The target is the bacterial UPF0102 protein H6739_17120.

Target sequence: MPSARRRAAYRAGLDAEERVAEHLEAAGWRIIARRWRGGRGELDLIARDGSRLRFVEVKLRQPGDPVGLECVSGHKLRRLRSAAEAFLMGYDGPLREACLMVALVEPGPDGVAIHLLDDPD

Starting minibinder sequence: MNENIDVEEFVKKLSNKSFLQKQVAKKLVLRLVKKDEEVKKELSKFLSSGSISEEEAKKLIDVLKKYGSEDSEEVLKIIFE

Predicted starting complex, target first:
């Protein structure tokens, strides 16, 4: 029972990640990495648009969850920032701007709704 | 290169950047000075901290002026934007 629920949650996370990747691609981003590990964390997606980078954490929104960046704990944000920093250290491509992004995925009547939240900090 | 760079404004602008945008600035400066290992070590030390002192800003500005190229001006645009 716990492993079945854990597997279901894992698969739902993968589906949400695919929806976000499709959403970003439709908006002109190229997905250049998935589930990238570095520093002390993991980035669900890394997207590039020319010289702009987005380090993306995909989060399934549950009923009652916050709609802003507070949906991700400060501890989690620090890990995401650490992973993004590690990626940048080895990145040789075009670069002018980089930002951490949380993609909130909300199930709805016509599929999923995706809300993109850039980390200003 | 703009020789009238205000150190106080530079520190303020860079300090107001997000953590990742500071790392982008660091990365771009390190790309610019890649052949000069002494300068590279100096800049890497100061960019490791979460803040930038006025002394460190002066050193960074001096490096950007020394390399007075399109790449240096691009780095300045990124910092001052």
């Amino acid at each position: 029972m716990p492993s079945a629920r854990r597997r279901a949650a894992y698969r739902a996370g993968l589906d949400a990640e695919e929806r976000v990747a499709e959403h970003l691609e439709a908006a002109g981003w190229r997905i250049i990495a998935r589930r990238w590990r570095g520093g002390r964390g993991e980035l669900d997606l890394i997207a590039r648009d020319g010289s702009r980078l987005r380090f993306v954490e995909v989060k399934l929104r549950q009923p009652g969850d916050p709609v802003g960046l507070e949906c991700v704990s400060g501890h989690k944000l620090r890990r995401l920032r650490s992973a993004a920093e590690a990626f940048l250290m080895g990145y040789d491509g075009p670069l002018r701007e980089a930002c951490l992004m949380v993609a909130l995925v909300e199930p709805g009547p016509d599929g999923v709704a995706i809300h993109l939240l850039d980390d200003p900090d | 290169m703009n020789e009238n760079i205000d150190v106080e404004e530079f520190v303020k602008k860079l300090s107001n950047k997000s953590f990742l945008q500071k790392q982008v600035a660091k990365k771009l400066v390190l790309r610019l000075v890649k052949k000069d290992e002494e300068v590279k070590k100096e800049l890497s030390k100061f960019l490791s901290s979460g803040s930038i002192s006025e002394e460190e800003a002066k050193k960074l500005i001096d490096v950007l002026k020394k390399y007075g190229s399109e790449d240096s001006e691009e780095v300045l645009k990124i910092i001052f934007e």

Every structure and change in binding described here is a computed prediction, not a measurement.

Q: Would the binder bind better or worse after L20V/K27R/R31S?

A: Far worse, by prediction. In the starting binder, L20 nestles against target F55, A84, C99 and L100, while K27 and R31 hydrogen-bond to the target backbone between L88 and G93. This candidate cannot be placed reliably on the target, and no single edit can be blamed. The starting sequence remains the working design.

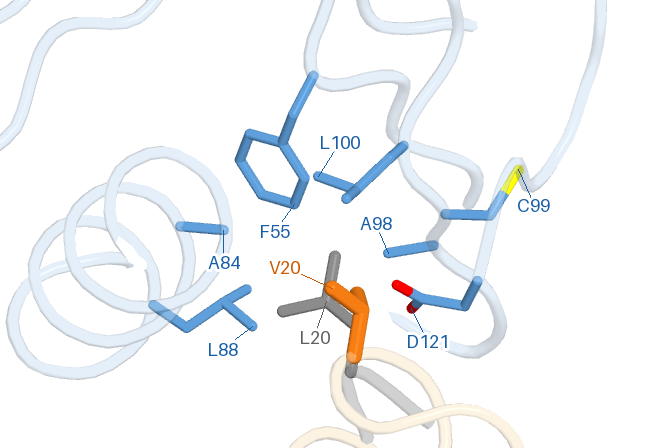
Binder edit L20V beside target F55, A84, C99 and L100, with the old side chain gray, the new one orange and target residues blue. Throughout, dashed lines are the polar contacts of just the one model drawn; a bond that most other predictions lack is treated as absent in the text.

Q: Is the K26L/G68N candidate a poorer binder of the target than the working design?

A: No, it is predicted to be a better one. Neither binder position keeps in touch with the target before or after, and binder E74 stops packing against target R96 while keeping their salt bridge. These contacts do not explain the gain, which might arise within the binder's own fold. Both edits enter the working design.

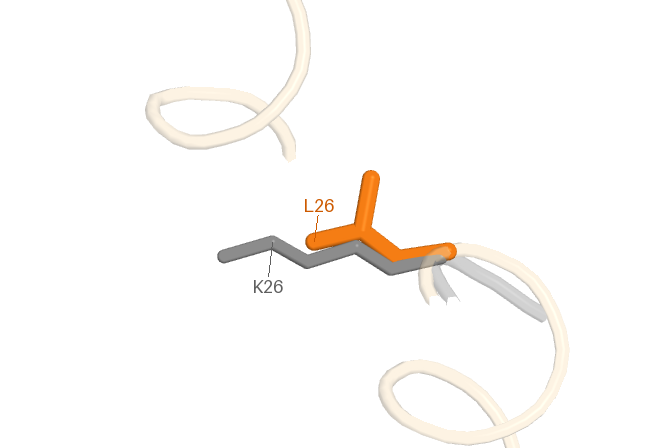
Binder edit K26L, with no target residue near enough to be drawn.

Q: In short, what is the expected effect of Q21S/L26K/K35E on binding?

A: It is expected to have little effect. Binder Q21 hydrogen-bonds to the backbone of target R96 and A98, and the shorter serine loses that hold. The restored K26 only grazes target E85, and binder position 35 stays out of contact. Fresh packing of binder L20 against target A98 and binder E74 against target R96 may offset the losses. The edits are not kept.

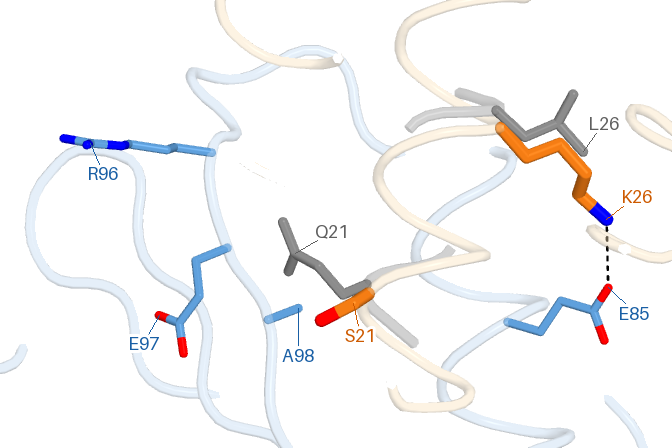
Binder edits Q21S and L26K with target E85, R96, E97 and A98.

Q: After Q21E/L30E, does the binder bind the target more or less avidly?

A: Less avidly, the prediction says. Binder position 21 again loses its bonds to the target backbone, while position 30 makes no lasting contact either way. Since the serine candidate tolerates that loss, charge may matter: glutamate could be unwelcome beside target E97. Neither edit is isolated, and both are dropped.

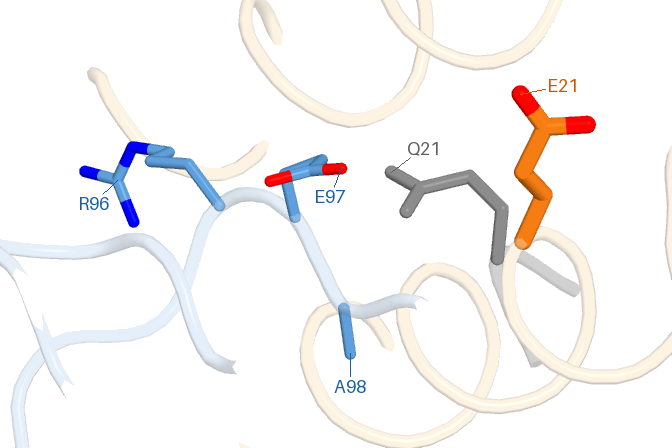
Binder edit Q21E with target R96, E97 and A98.

Q: Would F19I/E74D make the binder bind better or worse?

A: Worse, as modelled. Like the phenylalanine it replaces, binder I19 lies against target R81 and hydrogen-bonds through its backbone to target D121. The clearer change is at binder position 74, where aspartate, a carbon shorter than glutamate, loses the salt bridge to target R96. Either edit could be responsible, and neither is kept.

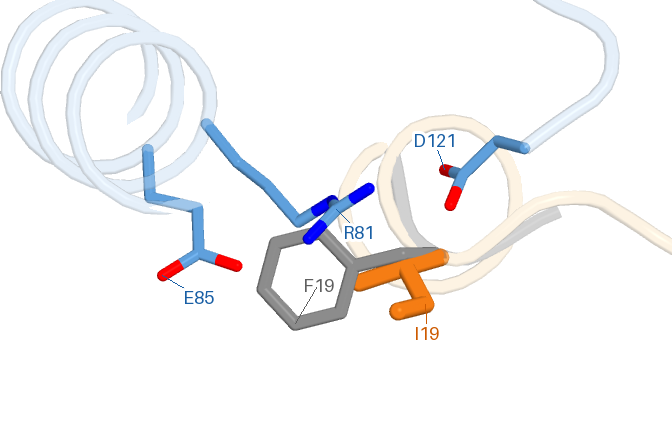
Binder edit F19I with target R81, E85 and D121.

Q: Is the R31L candidate a poorer binder than the working design?

A: Yes, it is predicted to be far poorer. Binder R31 reaches a target loop, donating hydrogen bonds to the backbone of Y91 and G93 and resting against D92. Leucine is shorter, has no side-chain donor and loses touch with the target. As this edit comes alone, it suggests that the arginine is an important anchor. R31 stays.

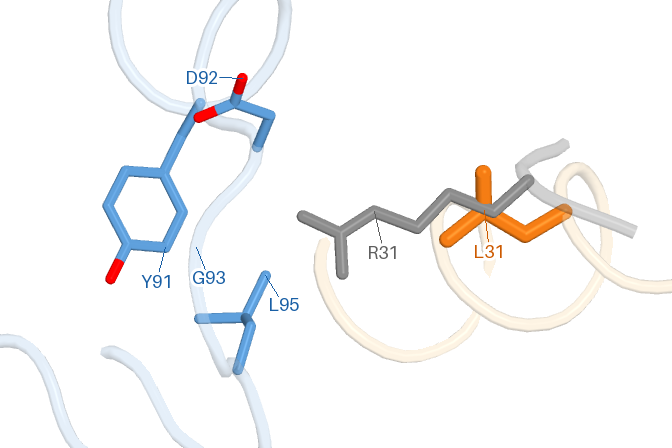
Binder edit R31L with target Y91, D92, G93 and L95.

Q: Briefly, what should L20F/E74D/I78Y do to binding?

A: It is expected to diminish binding. Binder F20 keeps the leucine's partners and adds target A98, but neighbouring Q21 loses its bonds to the target backbone, perhaps displaced by the bulky ring. Target R96 also loses its salt bridge to binder position 74 and is only brushed by Y78, where isoleucine sits snugly. Any of these changes could contribute, and the working design stands.

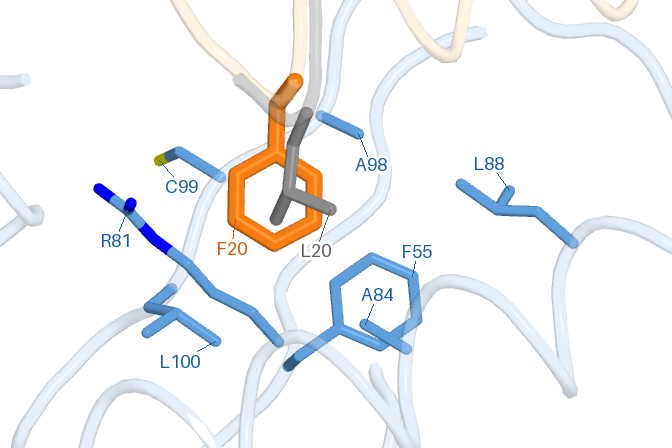
Binder edit L20F with target F55, A84, A98, C99 and L100.

Q: After L28K, does the binder hold the target more or less avidly?

A: Much less avidly, by prediction. Binder L28 makes only glancing contact with target L95, and lysine gains a hydrogen bond to that residue's backbone. However, binder R31 loses its bonds to target Y91 and G93, and binder E74 its salt bridge to target R96. The new bond seems to come at the price of more valuable ones, so L28 stays.

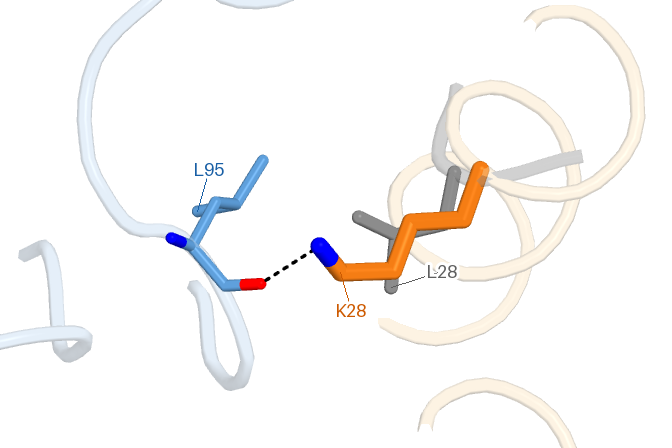
Binder edit L28K with target L95.

Q: Would binding be better or worse after F19I/V24S?

A: Far worse, as computed. Binder V24 lies against target L95, R96 and A98, and a small polar serine would plausibly cover that patch badly. The candidate has no dependable bound structure to confirm this, and F19I may share the blame. Both edits are set aside.

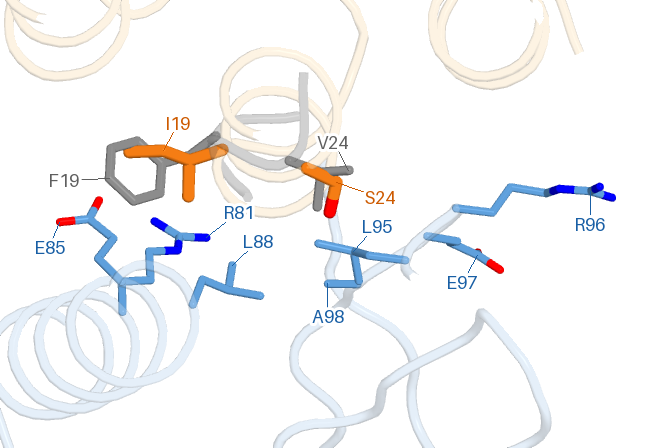
Binder edits V24S and F19I with target R81, E85, L88, L95, R96 and A98.

Q: Is the L20V candidate a poorer binder than the working design?

A: No, it is modelled as a better binder. Valine keeps contact with target F55, C99 and L100 and trades A84, on the target's helix, for A98, on its strand. Binder S18 also gains a hydrogen bond to target D119. A more compact hydrophobic side chain may let this end of the binder helix settle more comfortably. L20V joins the working design, and suspicion for the first candidate's result shifts toward K27R and R31S.

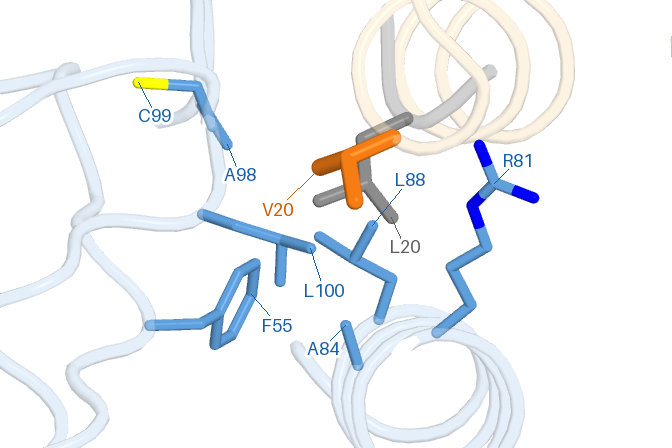
Binder edit L20V with target F55, A84, A98, C99 and L100.

Q: What is the expected effect of E74D?

A: It is expected to weaken binding. This time binder D74 keeps the salt bridge with target R96, but binder E81 loses its own bridge to that arginine. The shorter acid may hold R96 in a less favorable position, so preserving charge does not seem to be enough. E74 is retained.

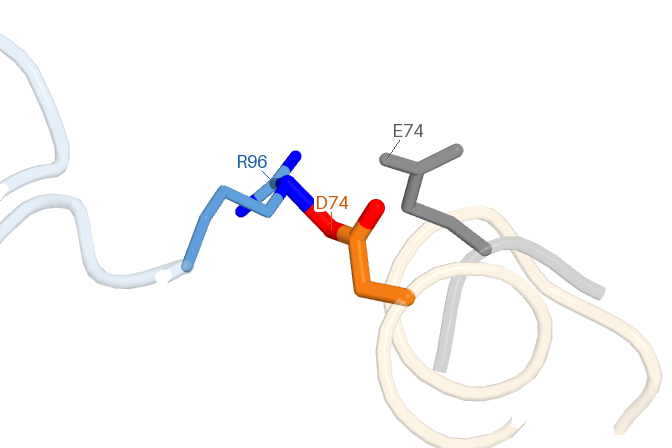
Binder edit E74D with target R96.

Q: After E81K, does the binder bind more or less avidly?

A: Less avidly, according to the prediction. E81, the binder's last residue, forms a salt bridge with target R96, whereas lysine finds no lasting partner. Reversing the charge removes an attraction and may add repulsion, which probably accounts for the decline. The edit is dropped.

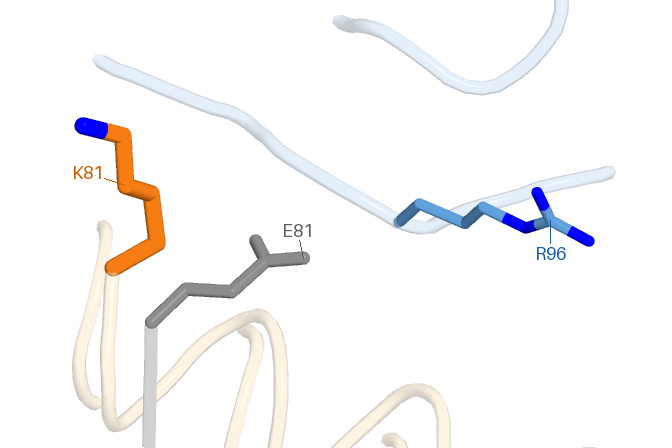
Binder edit E81K with target R96.

Q: Would the binder bind better or worse with S15K/R31K/E38K?

A: Far worse, as modelled. Binder positions 15 and 38 stay off the target, while K31 loses the arginine's bonds to the backbone of target Y91 and G93. Binder S18, V24 and K27 lose contacts too. Lysine keeps the charge but lacks arginine's reach and broad hydrogen-bonding tip. That reading agrees with R31L, though the other edits may contribute. None is carried forward.

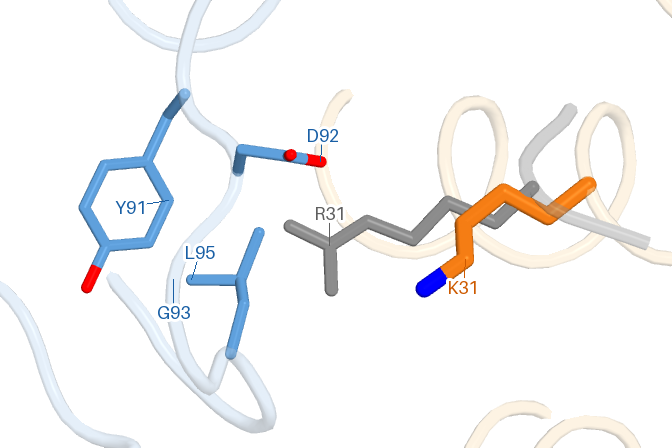
Binder edit R31K with target Y91, D92, G93 and L95.

Q: Is the V24A/L30R/E74A candidate a poorer binder than the working design?

A: No, it is predicted to be roughly equivalent. Binder A24 keeps target L95 but gives up L88 and A98, and binder R30 just skims target M89. Binder A74 touches target R96, which loses its salt bridges to positions 74 and 81. The contacts do not explain why so much loss costs so little, and the edits may offset one another. The working design is unchanged.

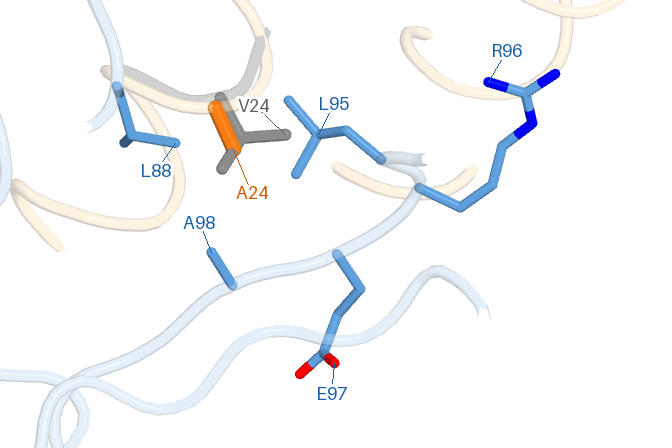
Binder edit V24A with target L88, L95 and A98.

Q: A short answer, please: what effect on binding is expected from E8K/K27Q/S48E?

A: It is expected to enhance binding. Binder K27 hydrogen-bonds to the backbone of target L88, M89 and Y91, whereas glutamine simply rests against L88 and M89. Binder R31 regains contact with target D92, and binder positions 8 and 48 remain outside the interface. A neutral residue one helical turn from R31 might help the arginine settle, but the credit cannot be assigned to one edit. All three enter the working design.

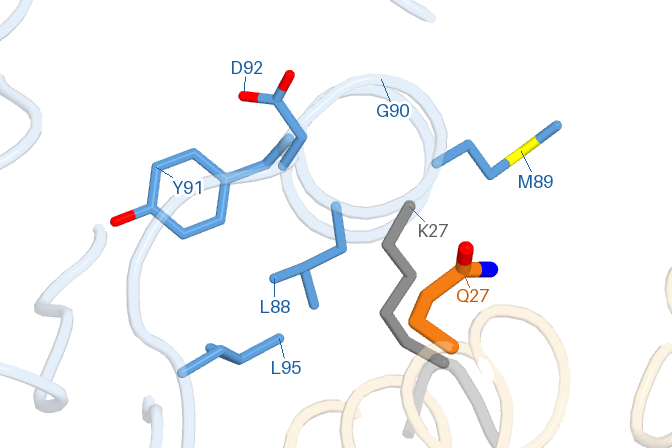
Binder edit K27Q with target L88, M89, Y91, D92 and L95.

Q: After V20A/I78V, is the target bound more or less avidly?

A: Much less avidly, by prediction. Binder A20 still meets target A98 and C99 but no longer reaches F55 or L100. Binder V24 also parts from target L88, and binder L28 from target L95. Since V78 still leans on target R96, an underfilled pocket around binder position 20 is the likelier cause, though it is not isolated. Neither edit is kept.

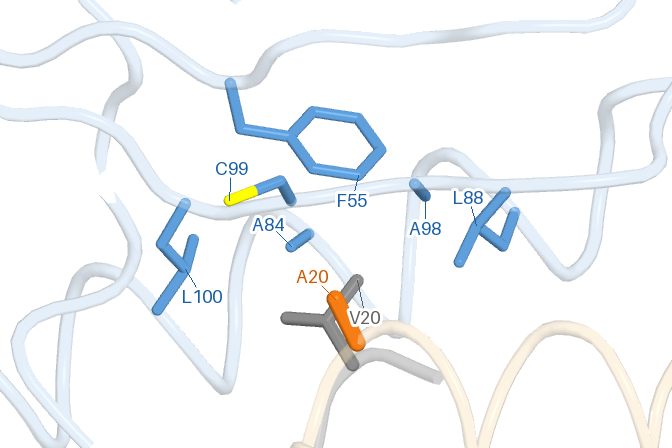
Binder edit V20A with target F55, A98, C99 and L100.

Q: Would the binder bind better or worse after L30K?

A: Far worse, as computed, with no trustworthy placement on the target. Binder L30 has no lasting target contact to lose, so the contacts offer no explanation. Positive charge alone is an unconvincing reason, because arginine is tolerated here in an earlier candidate, albeit among different neighbours. L30 stays.

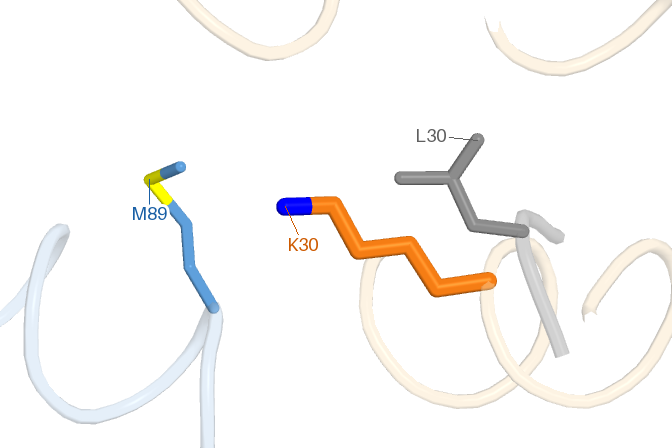
Binder edit L30K, laid onto the working design's pose, with target M89.

Q: Is the F19Q candidate a poorer binder than the working design?

A: Yes, far poorer by prediction. Binder F19 spreads across target R81 and E85, and its backbone hydrogen-bonds to target D121. Glutamine keeps only the R81 contact, and binder V24 slips away from target A98. The broad ring probably covers the nonpolar stems of those charged helix residues better than a flexible, polar side chain can. F19 is retained.

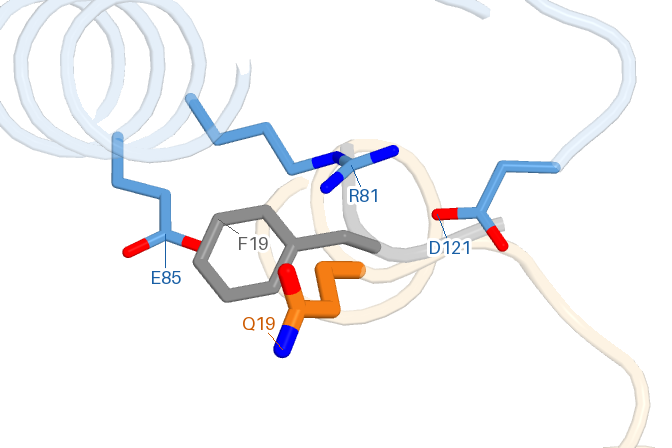
Binder edit F19Q with target R81, E85 and D121.

The best design overall carries E8K/L20V/K26L/K27Q/S48E/G68N. It is predicted to bind far better than the start, and its interface is modelled with confidence.

Final sequence: MNENIDVKEFVKKLSNKSFVQKQVALQLVLRLVKKDEEVKKELSKFLESGSISEEEAKKLIDVLKKYNSEDSEEVLKIIFE

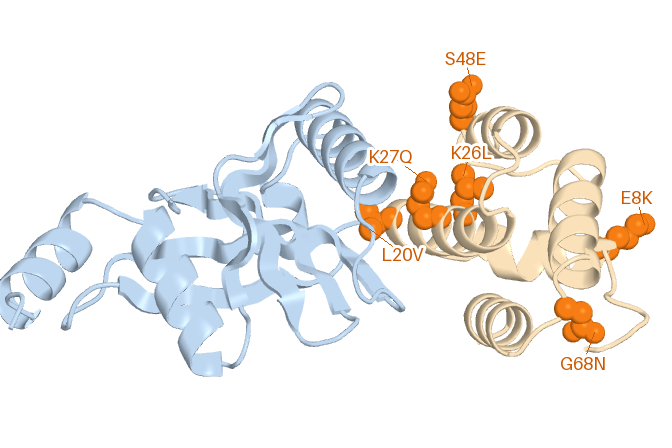
The whole final complex, with the target pale blue, the binder pale orange and the side chains that differ from the start as orange spheres.

The predictions favor a binder whose second helix carries most of the interface. They favor phenylalanine at binder position 19, across target R81 and E85, and a medium-sized hydrophobic residue at 20, against target F55, A98, C99 and L100. Valine outdoes leucine there, while alanine and phenylalanine appear only in poorer combinations. At binder position 31 they favor arginine, bonded to the backbone of target Y91 and G93.

Between these anchors there is some latitude. Binder Q21 bonds to the target's backbone, V24 covers target L88, L95 and A98, and Q27 meets target L88 and M89, though serine at 21 and alanine at 24 are each tolerated in combination. Around target R96, the favored arrangement is binder E74 and E81 for salt bridges, with I78 for packing.

The predictions argue against replacing binder F19 or R31, shortening E74 to aspartate, reversing the charge at 81 or putting lysine at 28 or 30. Less certainly, since these edits never come alone, they also discourage glutamate at 21 and serine at 24.